# Substitutions in a minibinder against a pentapeptide repeat protein

The starting design is a 65-residue minibinder modelled with two helices lying against the strands and loops of its target, a pentapeptide repeat-containing protein from Bacillota.

Starting design: MRPDWNPYEAVLKAKAGLAKRGLRLEDVPDLFDRFFSQVKGIDVDSPEFQDLLNQFLEDVDEEQQ

Target: MINMKKFEQKELDLLIRNHNLYMDSVNKNDVEGKRLILDEVDFSDNDLSQLNFVDVYITDSIFNNAVFENANFGGAKLYGCEFNNITFKNVNLGKAELDSSKIVNSIFINCTLIKVGSNEAFFEDLCFQNCRLDDVFSNSMIKNILFEECDFKGVEFWQCIISNLKFKNSKFKVTDIIKNINRGTLEQPLIINGDDAIRFFKEKSELV

Folding the sequences together gives this model.
């Protein structure tokens, strides 16, 4: 059994303060603090509300039952992480990297997701409300997701495995967003393109 | 946009090398950050990647002296 590290809140608060100092000073000649780099941490009992998530580096870690309100995840590198029962409200996730992460049972409200890294990630049982999405899902598994009042700017679901998607009050042209789909597995992909991909997408999606 | 490469694979290679030295990523943040930027987009099975990984681990060994 692998025991993940758990931080006493005061200890984590000091690391957060150092990261915030680093981000405030990194482009100056007098750099202070230290970028947050953490691995194999269980954050379930911690309060992360004071963390500036810009350019954080957190790998193989667990986030449970957290609420991120008005947070900035710009450039955050969050590889191999598990996010369970998370609320993202008014969050910028531009250029966030979630490769090999699992995001489940979570909701995104009024978020901006632009050029998100998602290679070999798992997104399941999610709701996106009033979000802006541009190049978010690629080479990943996507299941049971509701997109309500979302704005899609370009290609999505690039080489993804999809099932049970719902789009409510989210206007877009399917031909603008769907170019290919993976009908195989992540390990043994079976990529279909063009009209075949669009037809498959429509079979796995409900547009209301 | 679709990446050609999963950055997590590079992280796993670095973690493995550090683990053999009794170290974690947070023990060498500046060296790791430099390494990670250098290997972006490079196939983890390529000789080029292995050279960069070896250089990173040598730099780690020097820093620990």
């Amino acid at each position: 059994m692998i025991n993940m590290k758990k931080f006493e809140q005061k200890e984590l608060d000091l690391l957060i303060r150092n990261h915030n100092l680093y981000m405030d000073s990194v482009n100056k000649n007098d750099v202070e603090g230290k970028r947050l780099i953490l691995d194999e941490v269980d954050f379930s009992d911690n309060d992360l509300s004071q963390l500036n998530f810009v350019d954080v580096y957190i790998t193989d870690s667990i986030f449970n039952n957290a609420v991120f309100e008005n947070a900035n995840f710009g450039g955050a590198k969050l590889y191999g992480c598990e996010f369970n029962n998370i609320t993202f409200k008014n969050v910028n996730l531009g250029k966030a990297e979630l490769d090999s992460s699992k995001i489940v049972n979570s909701i995104f409200i009024n978020c901006t997701l632009i050029k998100v890294g998602s290679n070999e990630a798992f997104f399941e049982d999610l709701c996106f409300q009033n979000c802006r999405l541009d190049d978010v899902f690629s080479n990943s598994m996507i299941k049971n997701i509701l997109f309500e009042e979302c704005d899609f700017k370009g290609v999505e679901f690039w080489q993804c495995i999809i099932s049970n998607l719902k789009f409510k009050n989210s206007k877009f042209k399917v031909t603008d967003i769907i170019k290919n789909i993976n009908r195989g597995t992540l390990e043994q992909p079976l990529i279909i393109n063009g009209d075949d991909a669009i037809r498959f997408f429509k079979e796995k999606s409900e547009l209301v | 946009m679709r990446p050609d490469w999963n950055p997590y694979e590079a992280v796993l290679k670095a973690k493995a090398g550090l683990a053999k030295r009794g170290l974690r990523l947070e023990d060498v943040p500046d060296l790791f950050d430099r390494f990670f930027s250098q290997v972006k987009g490079i196939d983890v099975d390529s000789p080029e990647f292995q050279d960069l990984l070896n250089q990173f681990l040598e730099d780690v060994d020097e820093e620990q002296q």

On the binder's first helix, Pro7, Tyr8 and Val11 gather around target Tyr79, while binder Lys15 forms salt bridges with target Asp39, Glu40 and Asp60. The second helix brings binder Phe32 and Phe36 against target Tyr57. All structures and binding outcomes here are computed rather than measured.

Each round makes substitutions in the working design, the best binder so far.

## Round 1

Problem: Binder Arg2 has no lasting target contact, while Pro7 rests against target Tyr79 and Asp99. How should R2F+P7K rank against the working design?

Solution: Below it, by prediction. Binder Lys7 touches target Tyr79 and forms salt bridges with Glu97 and Asp99, while binder Phe2 finds no partner. Binder Asn6 loses its hydrogen bonds to target Ser100 and Glu120, which may outweigh the new charge pairs.

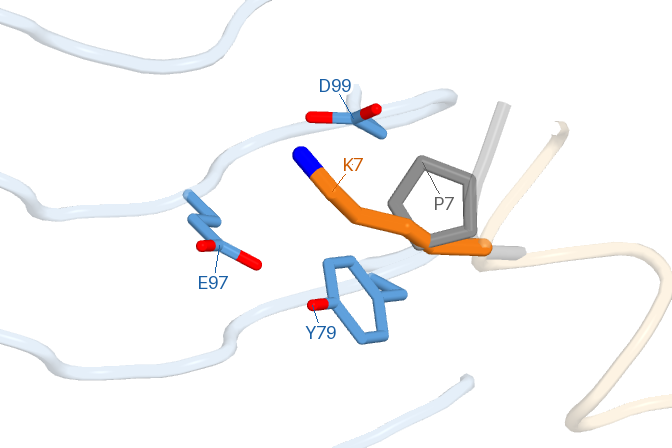
P7K near target Tyr79, Glu97 and Asp99, with the old side chain gray, the new one orange and target residues blue. In every panel, a dashed line is a polar contact in that particular model; a bond that most other predictions lack is treated as absent in the text.

## Round 2

Problem: Binder Pro7 meets target Tyr79 and Asp99. Its neighbor Tyr8 hydrogen-bonds to target Asp60 and lies against Tyr79, Gly80 and Ser100. Is P7W+Y8L neutral for binding?

Solution: No, it is predicted to be very detrimental. The variant cannot be placed reliably on the target. Added bulk and a missing hydroxyl are both plausible causes.

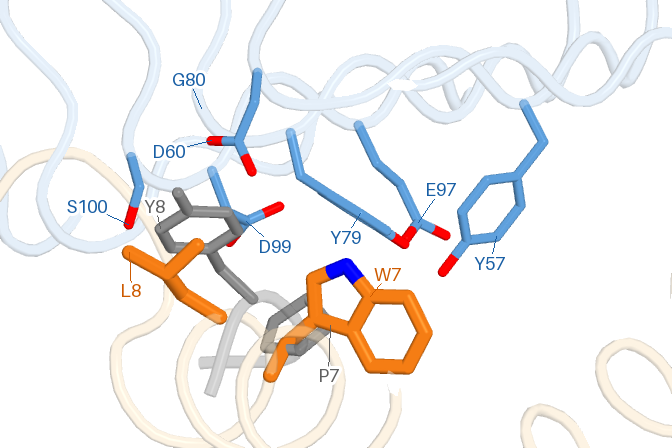
P7W+Y8L laid onto the earlier design's pose, near target Asp60, Tyr79, Asp99 and Ser100.

## Round 3

Problem: Binder Tyr8 bonds to target Asp60, and binder Val11 touches target Tyr57 and Tyr79. Would Y8F+V11S compromise the binder's hold?

Solution: Yes, a large loss is predicted, and no dependable binding arrangement emerges. Phenylalanine keeps the ring without its hydroxyl, while serine gives up nonpolar surface. Either could be responsible.

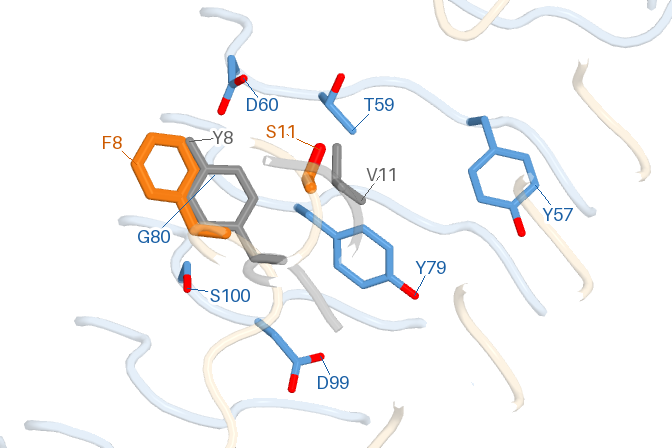
Y8F+V11S with target residues including Tyr57, Asp60 and Tyr79.

## Round 4

Problem: Binder Pro7 sits against target Tyr79 and Asp99, while binder Glu26 only grazes target Ile37 and Asp39. Where should P7Y+E26W rank?

Solution: Its predicted binding falls below the working design's. Binder Trp26 settles against target Leu38 and Asp39, but binder Tyr7 retains only target Tyr79. Compact proline may fit the start of this helix better, though the substitutions are not separated.

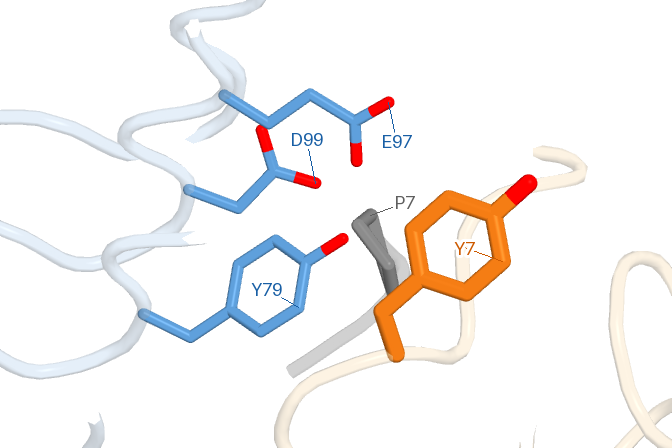
P7Y beside target Tyr79, Glu97 and Asp99.

## Round 5

Problem: Binder Arg2 lacks a steady partner, whereas Tyr8 spans target Asp60, Tyr79, Gly80 and Ser100. Is R2S+Y8N a neutral change?

Solution: No, computed binding is much worse, and the binder's placement becomes uncertain. Asparagine can form hydrogen bonds, but probably lacks the reach and broad face needed to replace tyrosine.

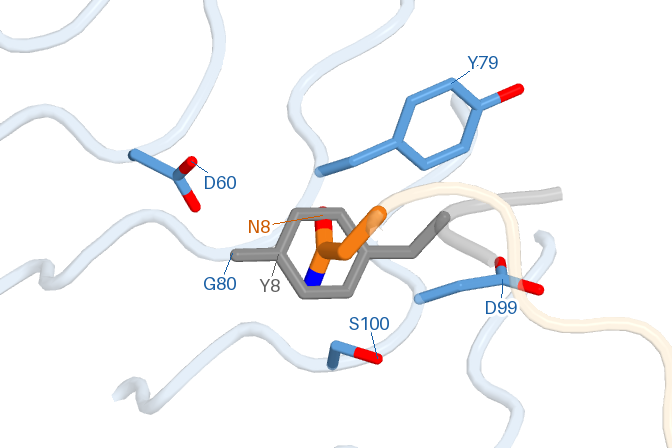
Y8N among target Asp60, Tyr79, Gly80 and Ser100.

## Round 6

Problem: Binder Trp5 brushes target Asn119, and binder Tyr8 hydrogen-bonds to target Asp60. Would W5Q+Y8E loosen the hold?

Solution: Yes, it is expected to loosen greatly. There is no trustworthy pose to inspect, but glutamate at position 8 would bring negative charge near target Asp60, making repulsion a reasonable suspicion.

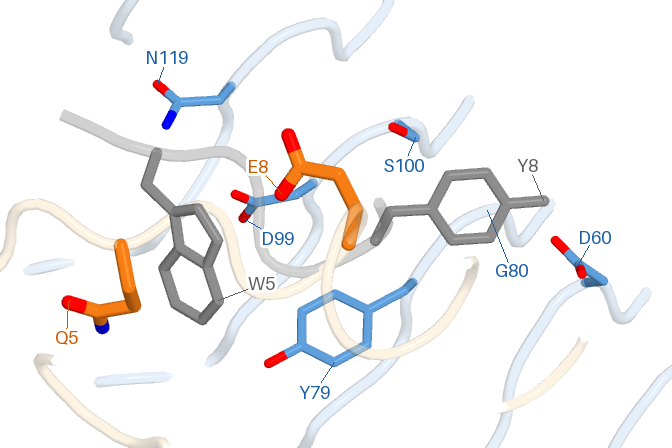
W5Q+Y8E with target Asp60, Tyr79, Asp99 and Asn119.

## Round 7

Problem: Binder Asn6 hydrogen-bonds to target Ser100 and Glu120 and touches Asn119. Binder Pro7 meets target Tyr79 and Asp99. How should N6Y+P7K compare with the working design?

Solution: It ranks lower in predicted binding. Binder Tyr6 hardly reaches target Glu120, while binder Lys7 contacts target Tyr79 and pairs with Glu97. As in round 1, a salt bridge seems poor compensation for the hydrogen bonds lost at position 6.

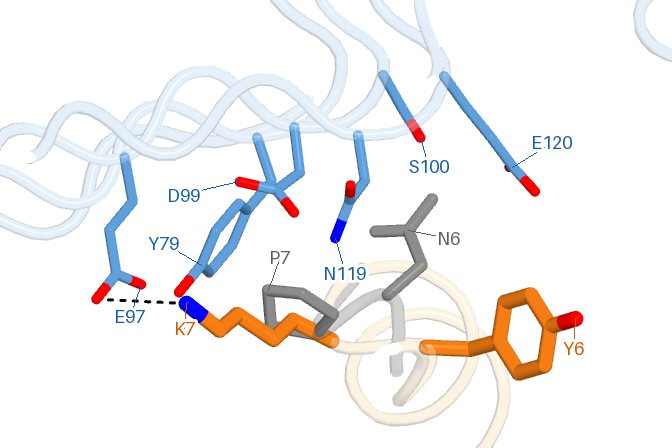
N6Y+P7K near target Tyr79, Glu97, Ser100 and Glu120.

## Round 8

Problem: Binder Tyr8 bonds to target Asp60, and binder Phe36 lies across target Tyr57, Lys77 and Tyr79. Is Y8M+F36L neutral?

Solution: No, it is predicted to be detrimental. Binder Met8 keeps only target Tyr79, and binder Leu36 loses target Lys77. Elsewhere, binder Phe32 reaches target Ile37, and binder Asp33 touches target Arg35 and hydrogen-bonds to Tyr57. These gains apparently fall short of replacing the aromatic side chains.

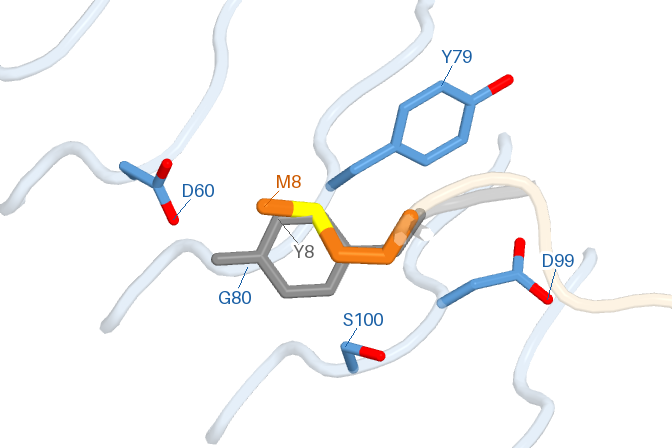
Y8M beside target Asp60, Tyr79, Gly80 and Ser100.

## Round 9

Problem: Binder Lys40 sits in a loop without a lasting target contact. Would K40R compromise the hold?

Solution: Unlikely; the hold is predicted to tighten. Binder Arg40 forms a salt bridge with target Glu97. Hydrogen bonds also appear from the binder's Pro3 backbone to target Asn119 and from binder Asp33 to target Tyr57. Since the charge is unchanged, arginine's longer reach and broader charged group probably explain the gain. K40R enters the working design.

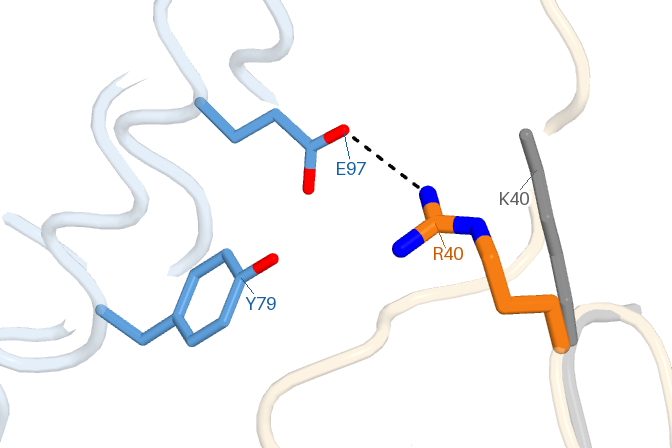
K40R with target Tyr79 and Glu97.

## Round 10

Problem: Binder Tyr8 contacts target Asp60, Tyr79, Gly80 and Ser100, and binder Leu25 touches target Asp39. How should Y8A+L25M rank?

Solution: Far below the working design, by prediction. Binder Met25 adds contact with target Ile37, but binder Ala8 touches only target Tyr79, and the bond from binder Pro3 to target Asn119 disappears. Removing tyrosine's ring and hydroxyl is the likelier cause.

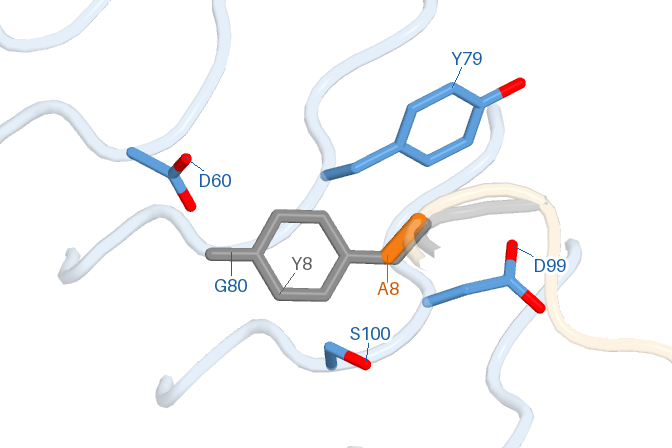
Y8A amid target Asp60, Tyr79, Gly80 and Ser100.

## Round 11

Problem: Binder loop residues Met1 and Val44 make no consistent target contact. Is M1R+V44T neutral for binding?

Solution: Yes, it is computed to be roughly neutral, so the working design stands. Binder Arg1 forms a salt bridge with target Asp135 and leans on Trp158, while binder Thr44 stays unengaged. The contacts do not explain why no benefit follows.

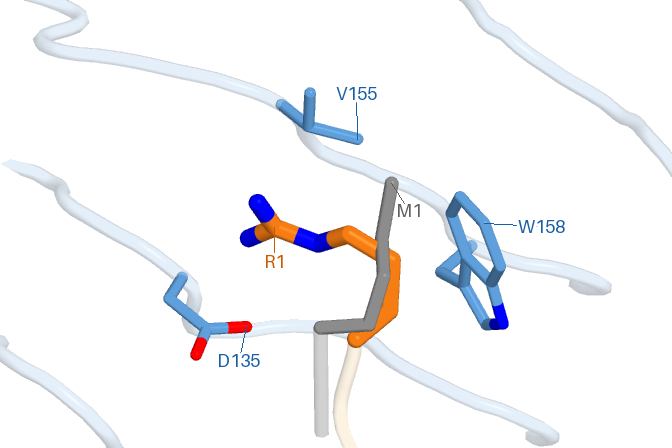
M1R near target Asp135, Val155 and Trp158.

## Round 12

Problem: In the current working design, binder Met1 has no steady partner, but Arg2 pairs with target Asp135 and touches Ser138. Would M1R+R2P weaken the hold?

Solution: Unlikely; a firmer hold is predicted. Binder Arg1 now forms salt bridges with target Glu97 and Asp99. Binder Pro2 has no lasting contact, and Pro29 leaves target Ile37. Since M1R brought no gain alongside V44T, proline may help by steering the arginine toward a different acidic patch. Both substitutions are kept.

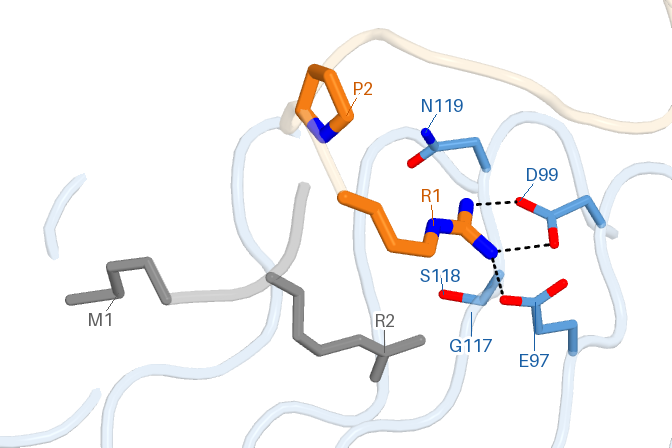
M1R+R2P with the old binder laid onto the new pose, near target Glu97, Asp99 and Asn119.

## Round 13

Problem: Neither Asp27, in a binder loop, nor Phe35, in its second helix, steadily touches the target. How should D27E+F35W rank against the working design?

Solution: Above it in predicted binding, and both are carried forward. Neither new side chain engages the target, so direct contacts do not explain the gain. Binder Pro29 now meets target Lys34 and Ile37, and binder Asp33 rests against target Tyr57, suggesting a shift in how the second helix sits.

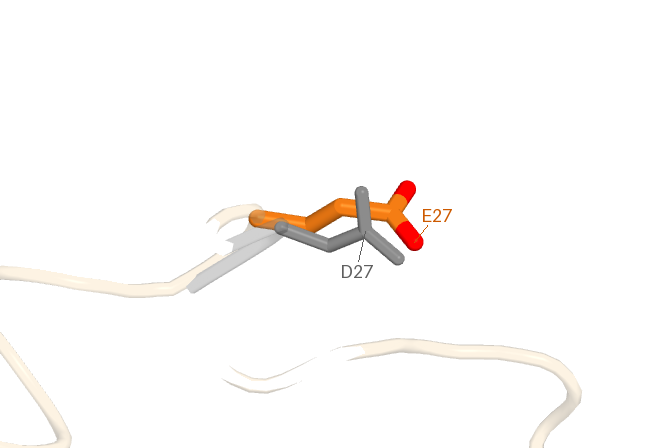
D27E, with no target residue close enough to be drawn.

## Round 14

Problem: Binder Phe36 covers target Tyr57, Lys77 and Tyr79, and binder Arg40 pairs with target Glu97. Is F36Y+R40S neutral?

Solution: No, predicted binding drops sharply. Binder Tyr36 keeps the ring's contacts and adds a hydrogen bond to target Tyr79, but binder Ser40 loses the salt bridge. The contacts of binder Pro29 with target Lys34 and of binder Asp33 against the target Tyr57 side also recede, though binder Arg24 gains a salt bridge to target Glu40. Round 9 points to the missing arginine, but a cost from tyrosine cannot be excluded.

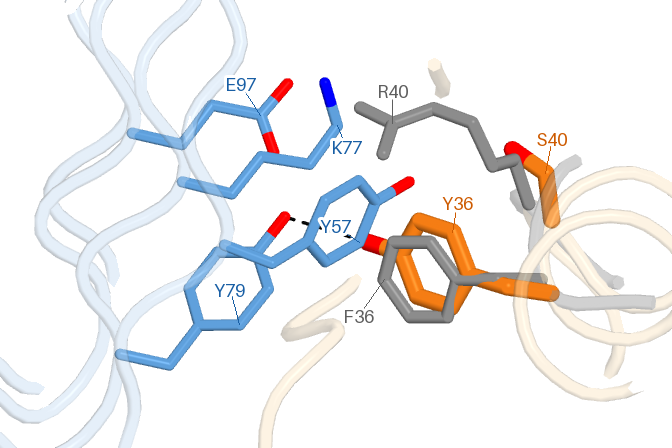
F36Y+R40S with target Tyr57, Lys77, Tyr79 and Glu97.

## Round 15

Problem: Binder Arg1 pairs with target Glu97 and Asp99, and binder Phe36 contacts target Tyr57, Lys77 and Tyr79. Would R1M+F36K compromise the hold?

Solution: Yes, a weaker hold is expected. Binder Met1 finds no partner, and Lys36 keeps only target Tyr57 while approaching the target's positive Arg35. Lost contacts and repulsion probably outweigh a new salt bridge from binder Asp30 to target Lys34.

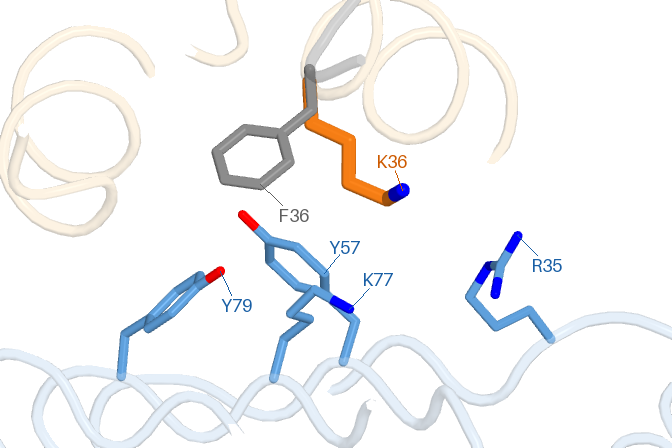
F36K near target Arg35, Tyr57, Lys77 and Tyr79.

## The final design and what the target favors

The best design overall comes from round 13. It carries M1R+R2P+D27E+F35W+K40R and is predicted to bind far better than the start, with a confidently modelled interface.

Final design: RPPDWNPYEAVLKAKAGLAKRGLRLEEVPDLFDRWFSQVRGIDVDSPEFQDLLNQFLEDVDEEQQ

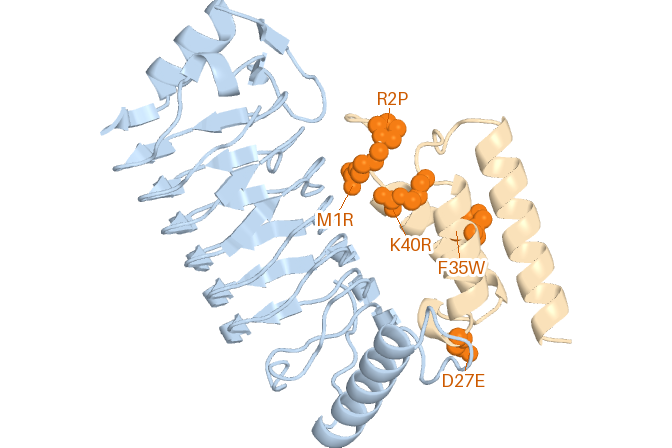
The final complex, with the target pale blue, the binder pale orange and side chains that differ from the start as orange spheres.

The predictions favor an aromatic center bordered by positive charge. Binder Tyr8 offers a ring to target Tyr79 and a hydroxyl to Asp60. Every variant replacing it fares worse, although each carries a second substitution. Similarly paired evidence supports hydrogen-bonding Asn6, compact Pro7 and aromatic Phe36 on the binder. Its Val11, Lys15 and Phe32 also line the interface, though none is tested alone.

Around that center, the predictions favor arginine at binder position 40, reaching target Glu97, and at position 1, followed by proline, reaching target Glu97 and Asp99. Binder Glu27 and Trp35 are favored as a pair, perhaps indirectly. The predictions argue against bulky or charged side chains at binder position 7, lysine at position 36 near target Arg35, and trading central hydrogen bonds for new contacts elsewhere.